# Mutating a minibinder against avian nucleoside diphosphate kinase

The binder covers a surface of avian nucleoside diphosphate kinase built mostly from helices and loops, where an aromatic and aliphatic patch adjoins a polar region rich in basic side chains.

Target sequence: MAANCERTFIAIKPDGVQRGLVGEIIKRFEQKGFRLVAMKFVHASEDLLKQHYIDLKDRPFYPGLVKYMNSGPIVAMVWEGLNVVKTGRVMLGETNPADSKPGTIRGDFCIQVGRNIIHGSDSVESAQKEINLWFKPTELVDFKSCAHDWIYE

Starting binder, 74 residues: DPRLDRLEAQFRALAEKAARERGYDELEFEVGEDNKFFELLARNSRTGKEWWGVGLIHLTEDIADFELYAFPAQ

Structure prediction before any mutation:
Amino acid sequence: MAANCERTFIAIKPDGVQRGLVGEIIKRFEQKGFRLVAMKFVHASEDLLKQHYIDLKDRPFYPGLVKYMNSGPIVAMVWEGLNVVKTGRVMLGETNPADSKPGTIRGDFCIQVGRNIIHGSDSVESAQKEINLWFKPTELVDFKSCAHDWIYE
Amino acid sequence: DPRLDRLEAQFRALAEKAARERGYDELEFEVGEDNKFFELLARNSRTGKEWWGVGLIHLTEDIADFELYAFPAQ
């Protein structure tokens, strides 16, 4: 399909949820012009997290990583739009909040690197894997945005 | 990939600082064989408690960064 149908997976981590930043993060993606395709508020199961991190299953830190991400609820989201994978990561800011520019999510809301509140897919391929893992096809919402022709020429 | 050297230096600076701020003074660093992660195992020499700093590497044509997780080793 067209390039403006690209999708990314965005997850608000347990620290982002606890800090009450869910609404602000959604607002930024909407104001950028991206279309919300799916969203769920979930306490991710151990099984789901084990599949998400399956490539790391043999590492000594793997149980701790799963436990950390299982420690509280998250908001999982799918956003659609032109270059949303790359643009979404730019909107997040840098891994280190101290290096993140003003106007990015981490630059505006984060202080320490271990509390950086949000995850975004690093490629179209990984986005598709993450979307397929976290959402059933029936949970992806197909609707036509009335704003489309005001965002794209 | 020269971007990997930069990411390694960035991860070590961030993770080692975070570990030392929390009282962990014995640090061991490793890069995963497939360049998928950085790991820092940190130990507090006084208490024997351990801590993980983990960097999940994101390296594509347009993206070069990592996602950092930090948690106790138990």
């Amino acid at each position: 399909m067209a390039a403006n149908c690209e999708r990314t997976f965005i997850a608000i981590k347990p620290d982002g949820v606890q800090r009450g930043l869910v609404g602000e993060i959604i607002k930024r993606f909407e104001q950028k012009g991206f279309r919300l395709v799916a969203m769920k508020f979930v306490h991710a199961s151990e099984d789901l997290l084990k599949q998400h991190y399956i490539d790391l299953k043999d590492r000594p830190f793997y149980p701790g990583l799963v436990k950390y991400m299982n420690s509280g609820p998250i908001v999982a989201m799918v956003w659609e739009g032109l270059n949303v994978v790359k643009t979404g990561r730019v909107m997040l800011g840098e891994t280190n909040p101290a290096d993140s520019k003003p106007g990015t999510i981490r630059g505006d809301f984060c202080i320490q690197v271990g509390r950086n509140i949000i995850h975004g897919s690093d490629s179209v391929e990984s986005a598709q894997k993450e979307i397929n893992l976290w959402f059933k096809p029936t949970e992806l919402v197909d609707f036509k945005s009335c704003a489309h022709d005001w965002i794209y020429e | 990939d020269p971007r990997l050297d930069r990411l390694e230096a960035q991860f070590r600076a961030l993770a080692e600082k975070a570990a030392r701020e929390r009282g962990y003074d014995e640090l061991e660093f490793e890069v995963g064989e497939d360049n998928k992660f950085f790991e820092l195992l940190a130990r507090n020499s006084r208490t024997g408690k351990e801590w993980w700093g983990v960097g999940l590497i994101h390296l594509t044509e347009d993206i070069a960064d990592f996602e950092l997780y930090a948690f106790p080793a138990q």

The binder's second and third strands lie over target Leu56, Arg59 and Phe61, while its fourth strand runs past target Thr95, Lys13, His119 and Leu65. Every structure and outcome here is computed, with nothing measured at the bench. Each round mutates the template, meaning the best design so far.

## Round 1: E39K+F66N

Predicted binding strength for E39K+F66N is far lower than for the template. In the template, binder Glu39 forms a salt bridge with target Arg59, and binder Phe66 rests against target Thr95. The variant has no reliable pose, so charge repulsion and lost packing are only possible explanations.

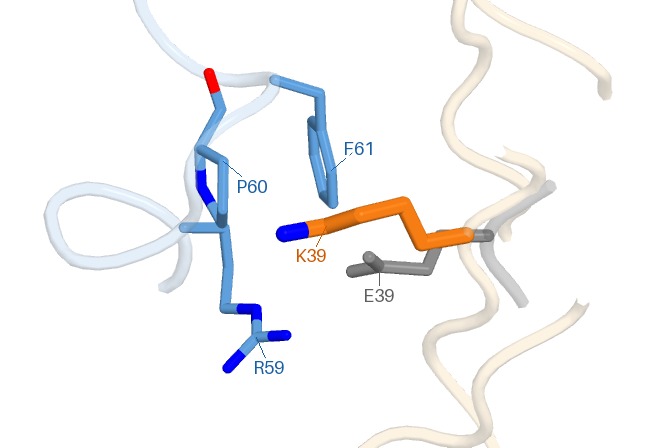
E39K, overlaid on the template's pose near target Arg59, Pro60 and Phe61, with the old side chain gray, the new one orange and target residues blue. Dashes in these pictures mark polar contacts in a single prediction; the text follows the consensus of the predictions, so the two can differ.

## Round 2: W52Y+Y69F

Swapping in W52Y+Y69F is expected to leave an about equally good binder, and the template stays. Binder Tyr52 covers target Pro60 and Phe61 as tryptophan does. Binder Phe69 loses target Lys13 and the hydrogen bond to Tyr53 but keeps Leu65, Tyr68 and Met69, suggesting that the ring matters more than its hydroxyl.

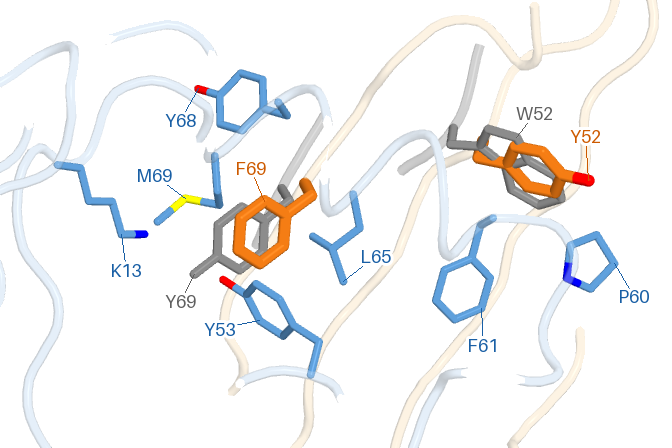
W52Y and Y69F among target Lys13, Tyr53, Pro60, Phe61 and Leu65.

## Round 3: L14A+E67D

Engineered into the template, L14A+E67D roughly preserves predicted binding and is not kept. Binder Ala14 touches target Asn96 but no longer Val113. Binder Asp67 trades target Lys13 and His119 for salt bridges with Arg89 and Arg106, so this basic region appears to accommodate either acid.

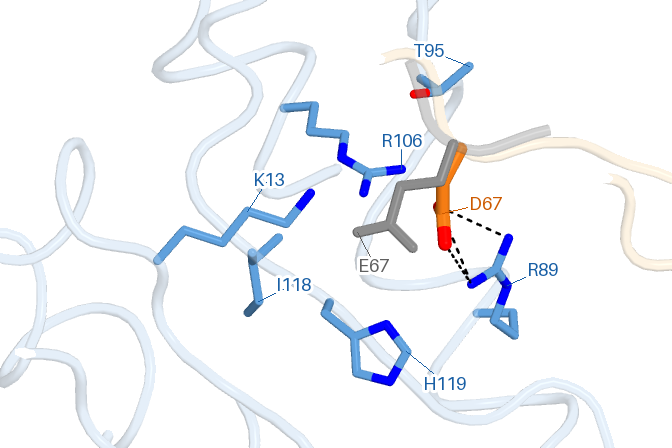
E67D with target Lys13, Arg89, Arg106 and His119.

## Round 4: V31K+A70S

The predicted affinity flag for V31K+A70S reads up, and this variant becomes the template. Binder position 31 has no steady target contact before or after. Binder Ala70 grazes target Tyr68 and Arg115, and serine grazes Gly114 and Arg115. Binder Lys36 adds packing against target Asp55, but the contacts do not clearly explain the gain.

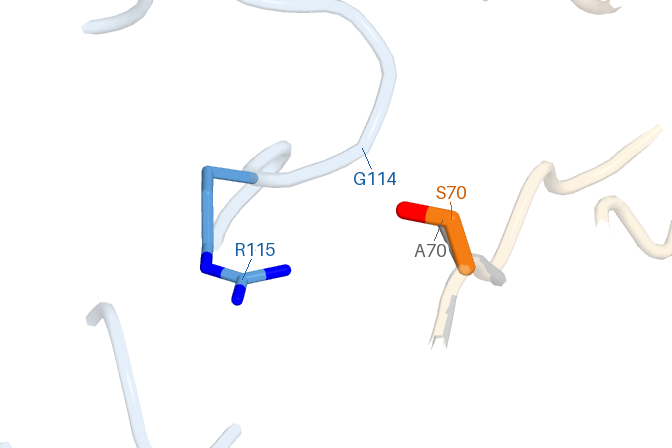
A70S beside target Gly114 and Arg115.

## Round 5: E39K+F66L

The E39K+F66L variant loses predicted affinity. Binder Lys39 still touches target Phe61, but positions 39 and 30 both lose their salt bridges to target Arg59, which pairs with binder Asp34 instead. Binder Leu66 keeps the backbone hydrogen bond to target Thr95 without the packing. Either loss could contribute.

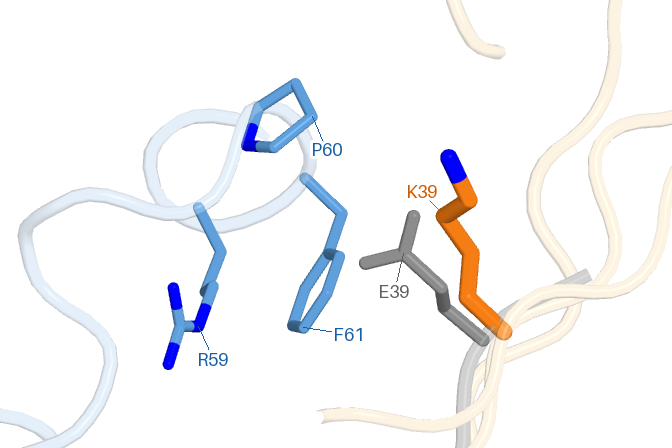
E39K beside target Arg59, Pro60 and Phe61.

## Round 6: F37G+E67L

Modelled binding for F37G+E67L seems far weaker than for the template. Glycine removes the binder ring lying against target Leu56, Arg59 and Phe61, offering only a backbone hydrogen bond to Arg59. Binder Leu67 touches target His119 but cannot hydrogen-bond to it or pair with target Lys13. Both hydrophobic burial and charge pairing probably suffer.

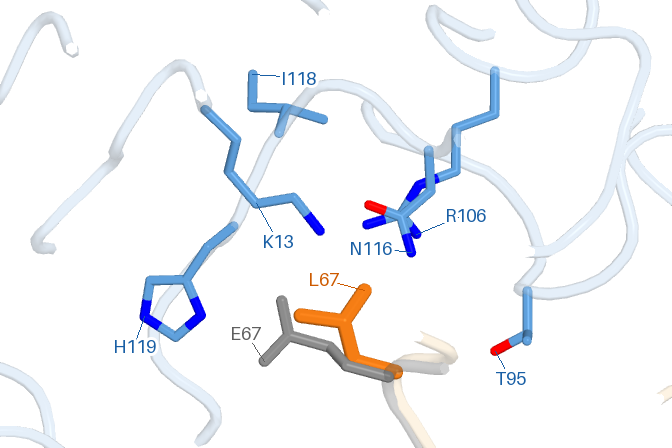
E67L with target Lys13, Arg106 and His119.

## Round 7: L14Q+E30Y

Swapping in L14Q+E30Y is predicted to leave a weaker binder. On the binder's helix, Gln14 retains leucine's contacts with target Asn96 and Val113, though it is more polar. On the first strand, Tyr30 gives up the salt bridge to target Arg59, a plausible cost that this pair does not isolate.

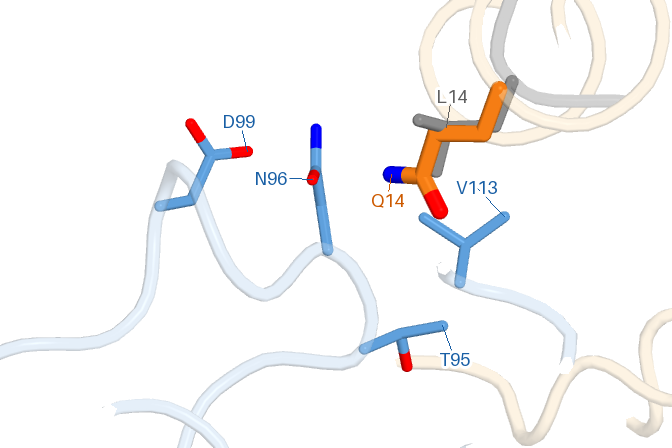
L14Q near target Asn96 and Val113.

## Round 8: V54M+Q74E

Built into the template, V54M+Q74E greatly loosens computed binding. Binder Met54 keeps valine's contact with target Phe61 and also reaches Leu65. The binder's terminal residue stops brushing target Pro63, Gly64 and Lys67. Crowding by methionine is conceivable, but the contacts do not account for so large a drop.

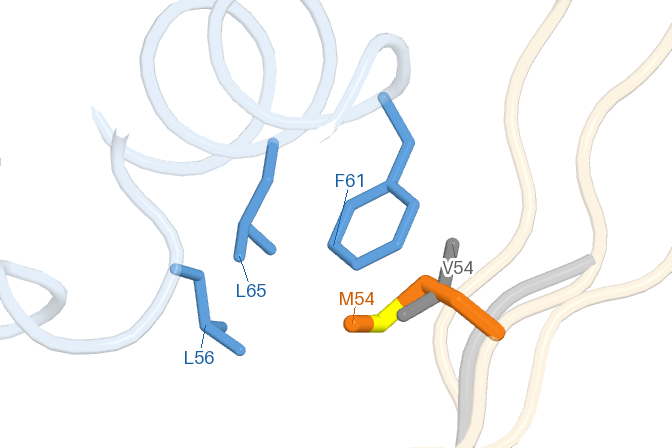
V54M against target Leu56, Phe61 and Leu65.

## Round 9: E39D+D62T

For E39D+D62T, the predicted affinity flag points down. Binder Asp39 keeps its charge and touches target Phe61, yet loses the salt bridge to Arg59, presumably because it is one carbon shorter. In a binder loop, Thr62 also drops aspartate's contact with target Lys86.

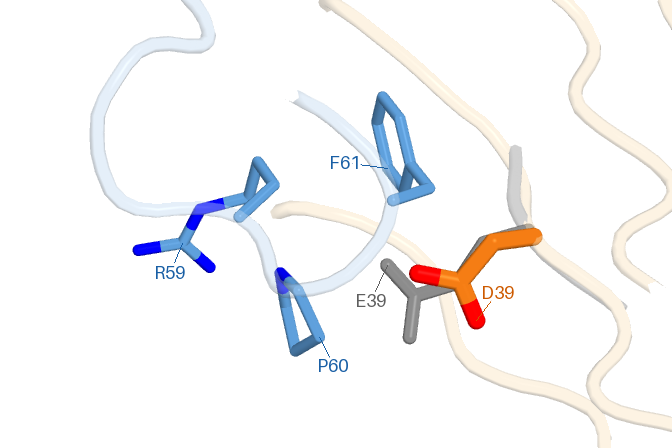
E39D beside target Arg59, Pro60 and Phe61.

## Round 10: I57L+E67F

The I57L+E67F variant loses much of its predicted affinity. Neither side chain at binder position 57 steadily contacts the target. Binder Phe67 lies against target Arg89, Arg106 and His119 without glutamate's polar bonds, and binder Tyr69 loses its hydrogen bonds to target Lys13 and Tyr53. A nonpolar ring seems poorly suited to this basic region.

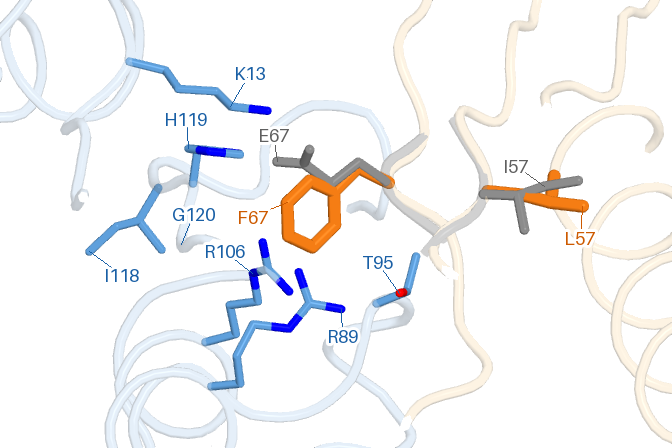
E67F and I57L with target Lys13, Arg89, Arg106 and His119.

## Round 11: L68W+Y69R

Computed binding strength for L68W+Y69R falls far below the template's. Binder Trp68 maintains contact with target Val113. Binder Arg69 still hydrogen-bonds to target Tyr53 and touches Leu65, but loses target Tyr68 and Met69 and brings positive charge close to Lys13. Repulsion and reduced packing are likely contributors.

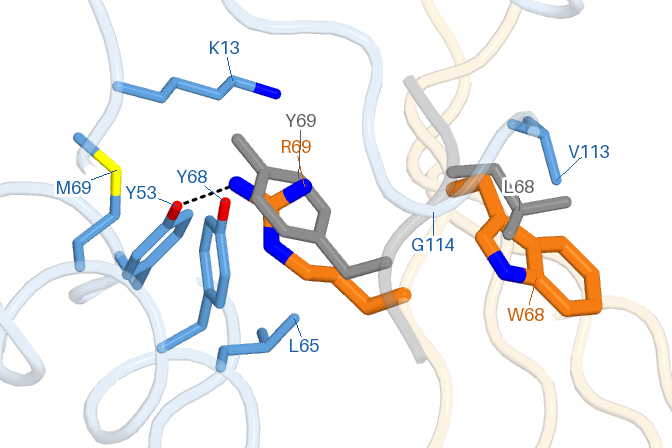
Y69R and L68W among target Lys13, Tyr53, Leu65 and Val113.

## Round 12: F37L+Q74F

Swapping in F37L+Q74F is expected to leave a much weaker binder. Binder Leu37 still meets target Leu56, Arg59 and Phe61, while binder Phe74 finds no steady partner. Salt bridges from binder Glu30 to target Arg59 and from binder Lys36 to target Asp55 disappear, hinting that the ring at 37 helps position this edge of the interface.

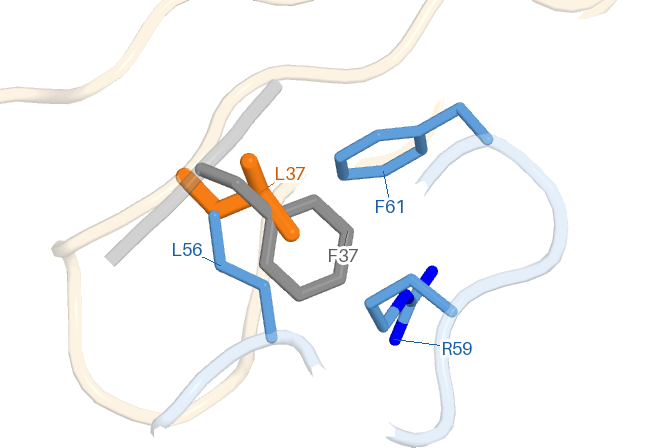
F37L against target Leu56, Arg59 and Phe61.

## Round 13: E30D+F37I

Introduced into the template, E30D+F37I sharply loosens predicted binding. The shorter binder Asp30 no longer pairs with target Arg59. Binder Ile37 touches target Arg59 and Phe61 but misses Leu56. Matching charge or hydrophobicity is apparently insufficient without matching reach and shape.

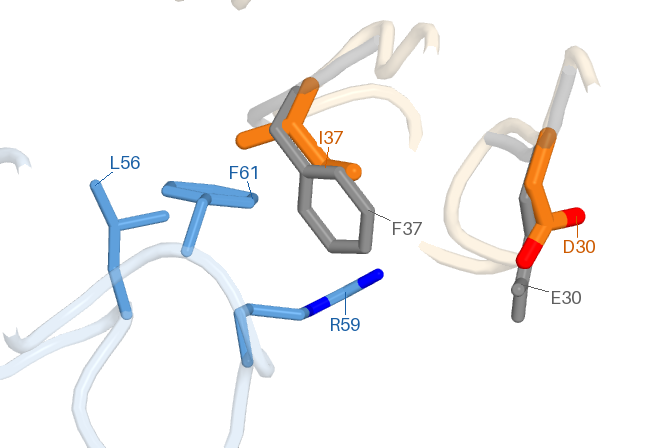
F37I and E30D near target Leu56, Arg59 and Phe61.

## Round 14: L14K+I63V

L14K+I63V is flagged down for predicted affinity. Binder Lys14 keeps target Asn96 and exchanges Val113 for a salt bridge with Asp99. Binder Val63 only skims target Arg89 and Asp122, where isoleucine sits snugly. The new charge pair may not repay the lost packing.

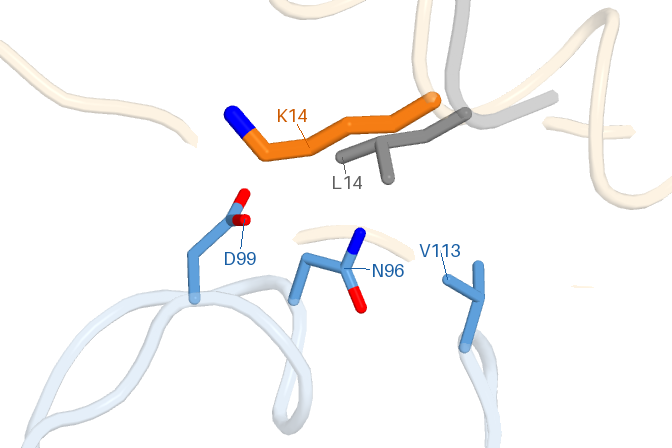
L14K with target Asn96, Asp99 and Val113.

## Round 15: E50I+W52Y

The E50I+W52Y variant is predicted to lose affinity. Binder position 50 remains without steady target contact, Tyr52 keeps target Pro60 and Phe61, and binder Gln74 gains a hydrogen bond to target Lys67. These contacts leave the decline unexplained. W52Y is tolerated in round 2, which casts suspicion on E50I, although the backgrounds differ.

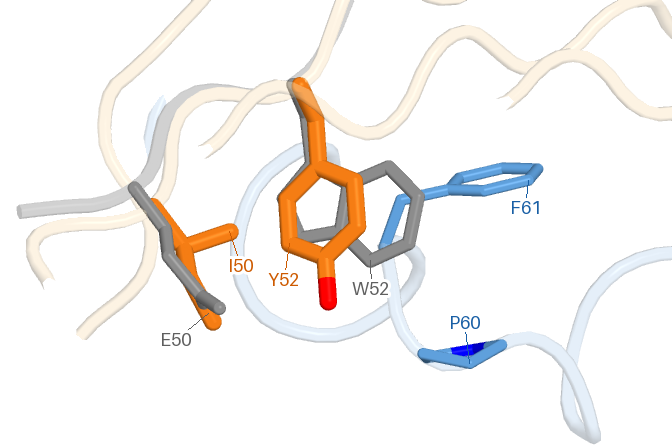
W52Y and E50I with target Pro60 and Phe61.

## Round 16: E61K+F66I

Predicted binding strength for E61K+F66I is far higher than for the template, and both mutations are kept. Binder position 61 has no steady target contact with either charge. Binder Ile66 retains both packing and the backbone hydrogen bond to target Thr95.

Farther along the strand, binder Leu68 gains contact with target Thr95 and a backbone hydrogen bond to Asn116, and binder Ser70 gains a backbone hydrogen bond to target Arg115. Beta-branched isoleucine favors strand geometry and may seat this segment better, though the charge reversal could also contribute.

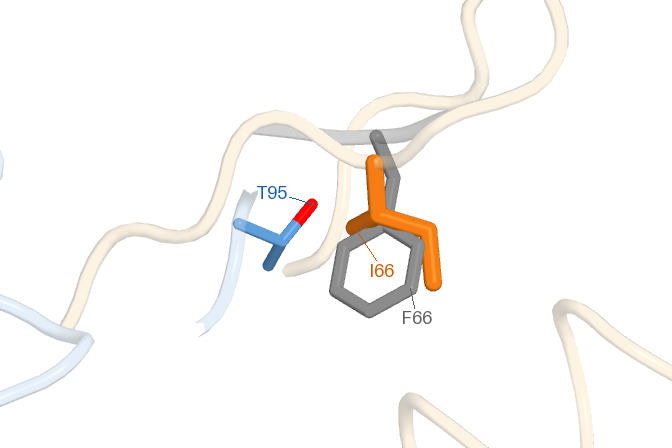
F66I against target Thr95.

## Final design and what the predictions favor

The best design comes from round 16 and carries V31K+E61K+F66I+A70S. Its interface is confidently modelled, and its predicted binding is far better than the starting binder's.

Final sequence: DPRLDRLEAQFRALAEKAARERGYDELEFEKGEDNKFFELLARNSRTGKEWWGVGLIHLTKDIADIELYSFPAQ

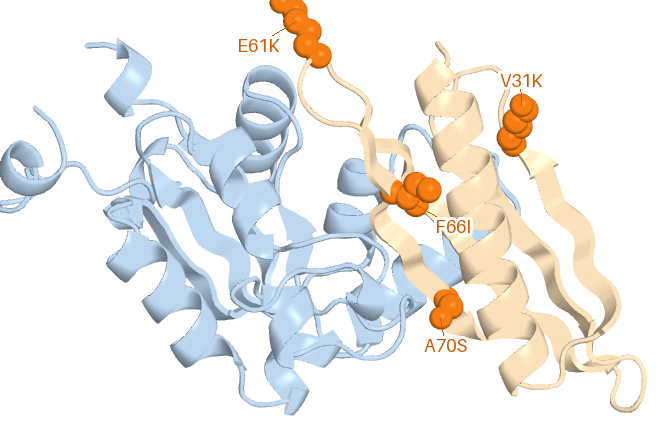
The final complex, with the target pale blue, the binder pale orange and side chains that differ from the start as orange spheres.

The predictions favor a fourth strand held close to target Thr95, Arg115 and Asn116 by backbone hydrogen bonds. Along it, the preferred binder residues are isoleucine at 66, an acid at 67 for the basic region around target Lys13, and an aromatic ring at 69 against target Leu65, Tyr68 and Met69.

Around target Phe61, the models favor binder Phe37, an aromatic residue at 52 and compact Val54, with glutamates at 30 and 39 long enough to reach target Arg59. Binder Ile63 supplies packing against target Arg89 and Asp122.

They disfavor nonpolar residues at binder position 67, positive charge at 39 or 69, shorter acids at 30 or 39, and removal of the ring at 37. Because every round changes two residues, these preferences remain inferences, and the separate contributions of binder Lys31, Lys61, Ile66 and Ser70 are unresolved.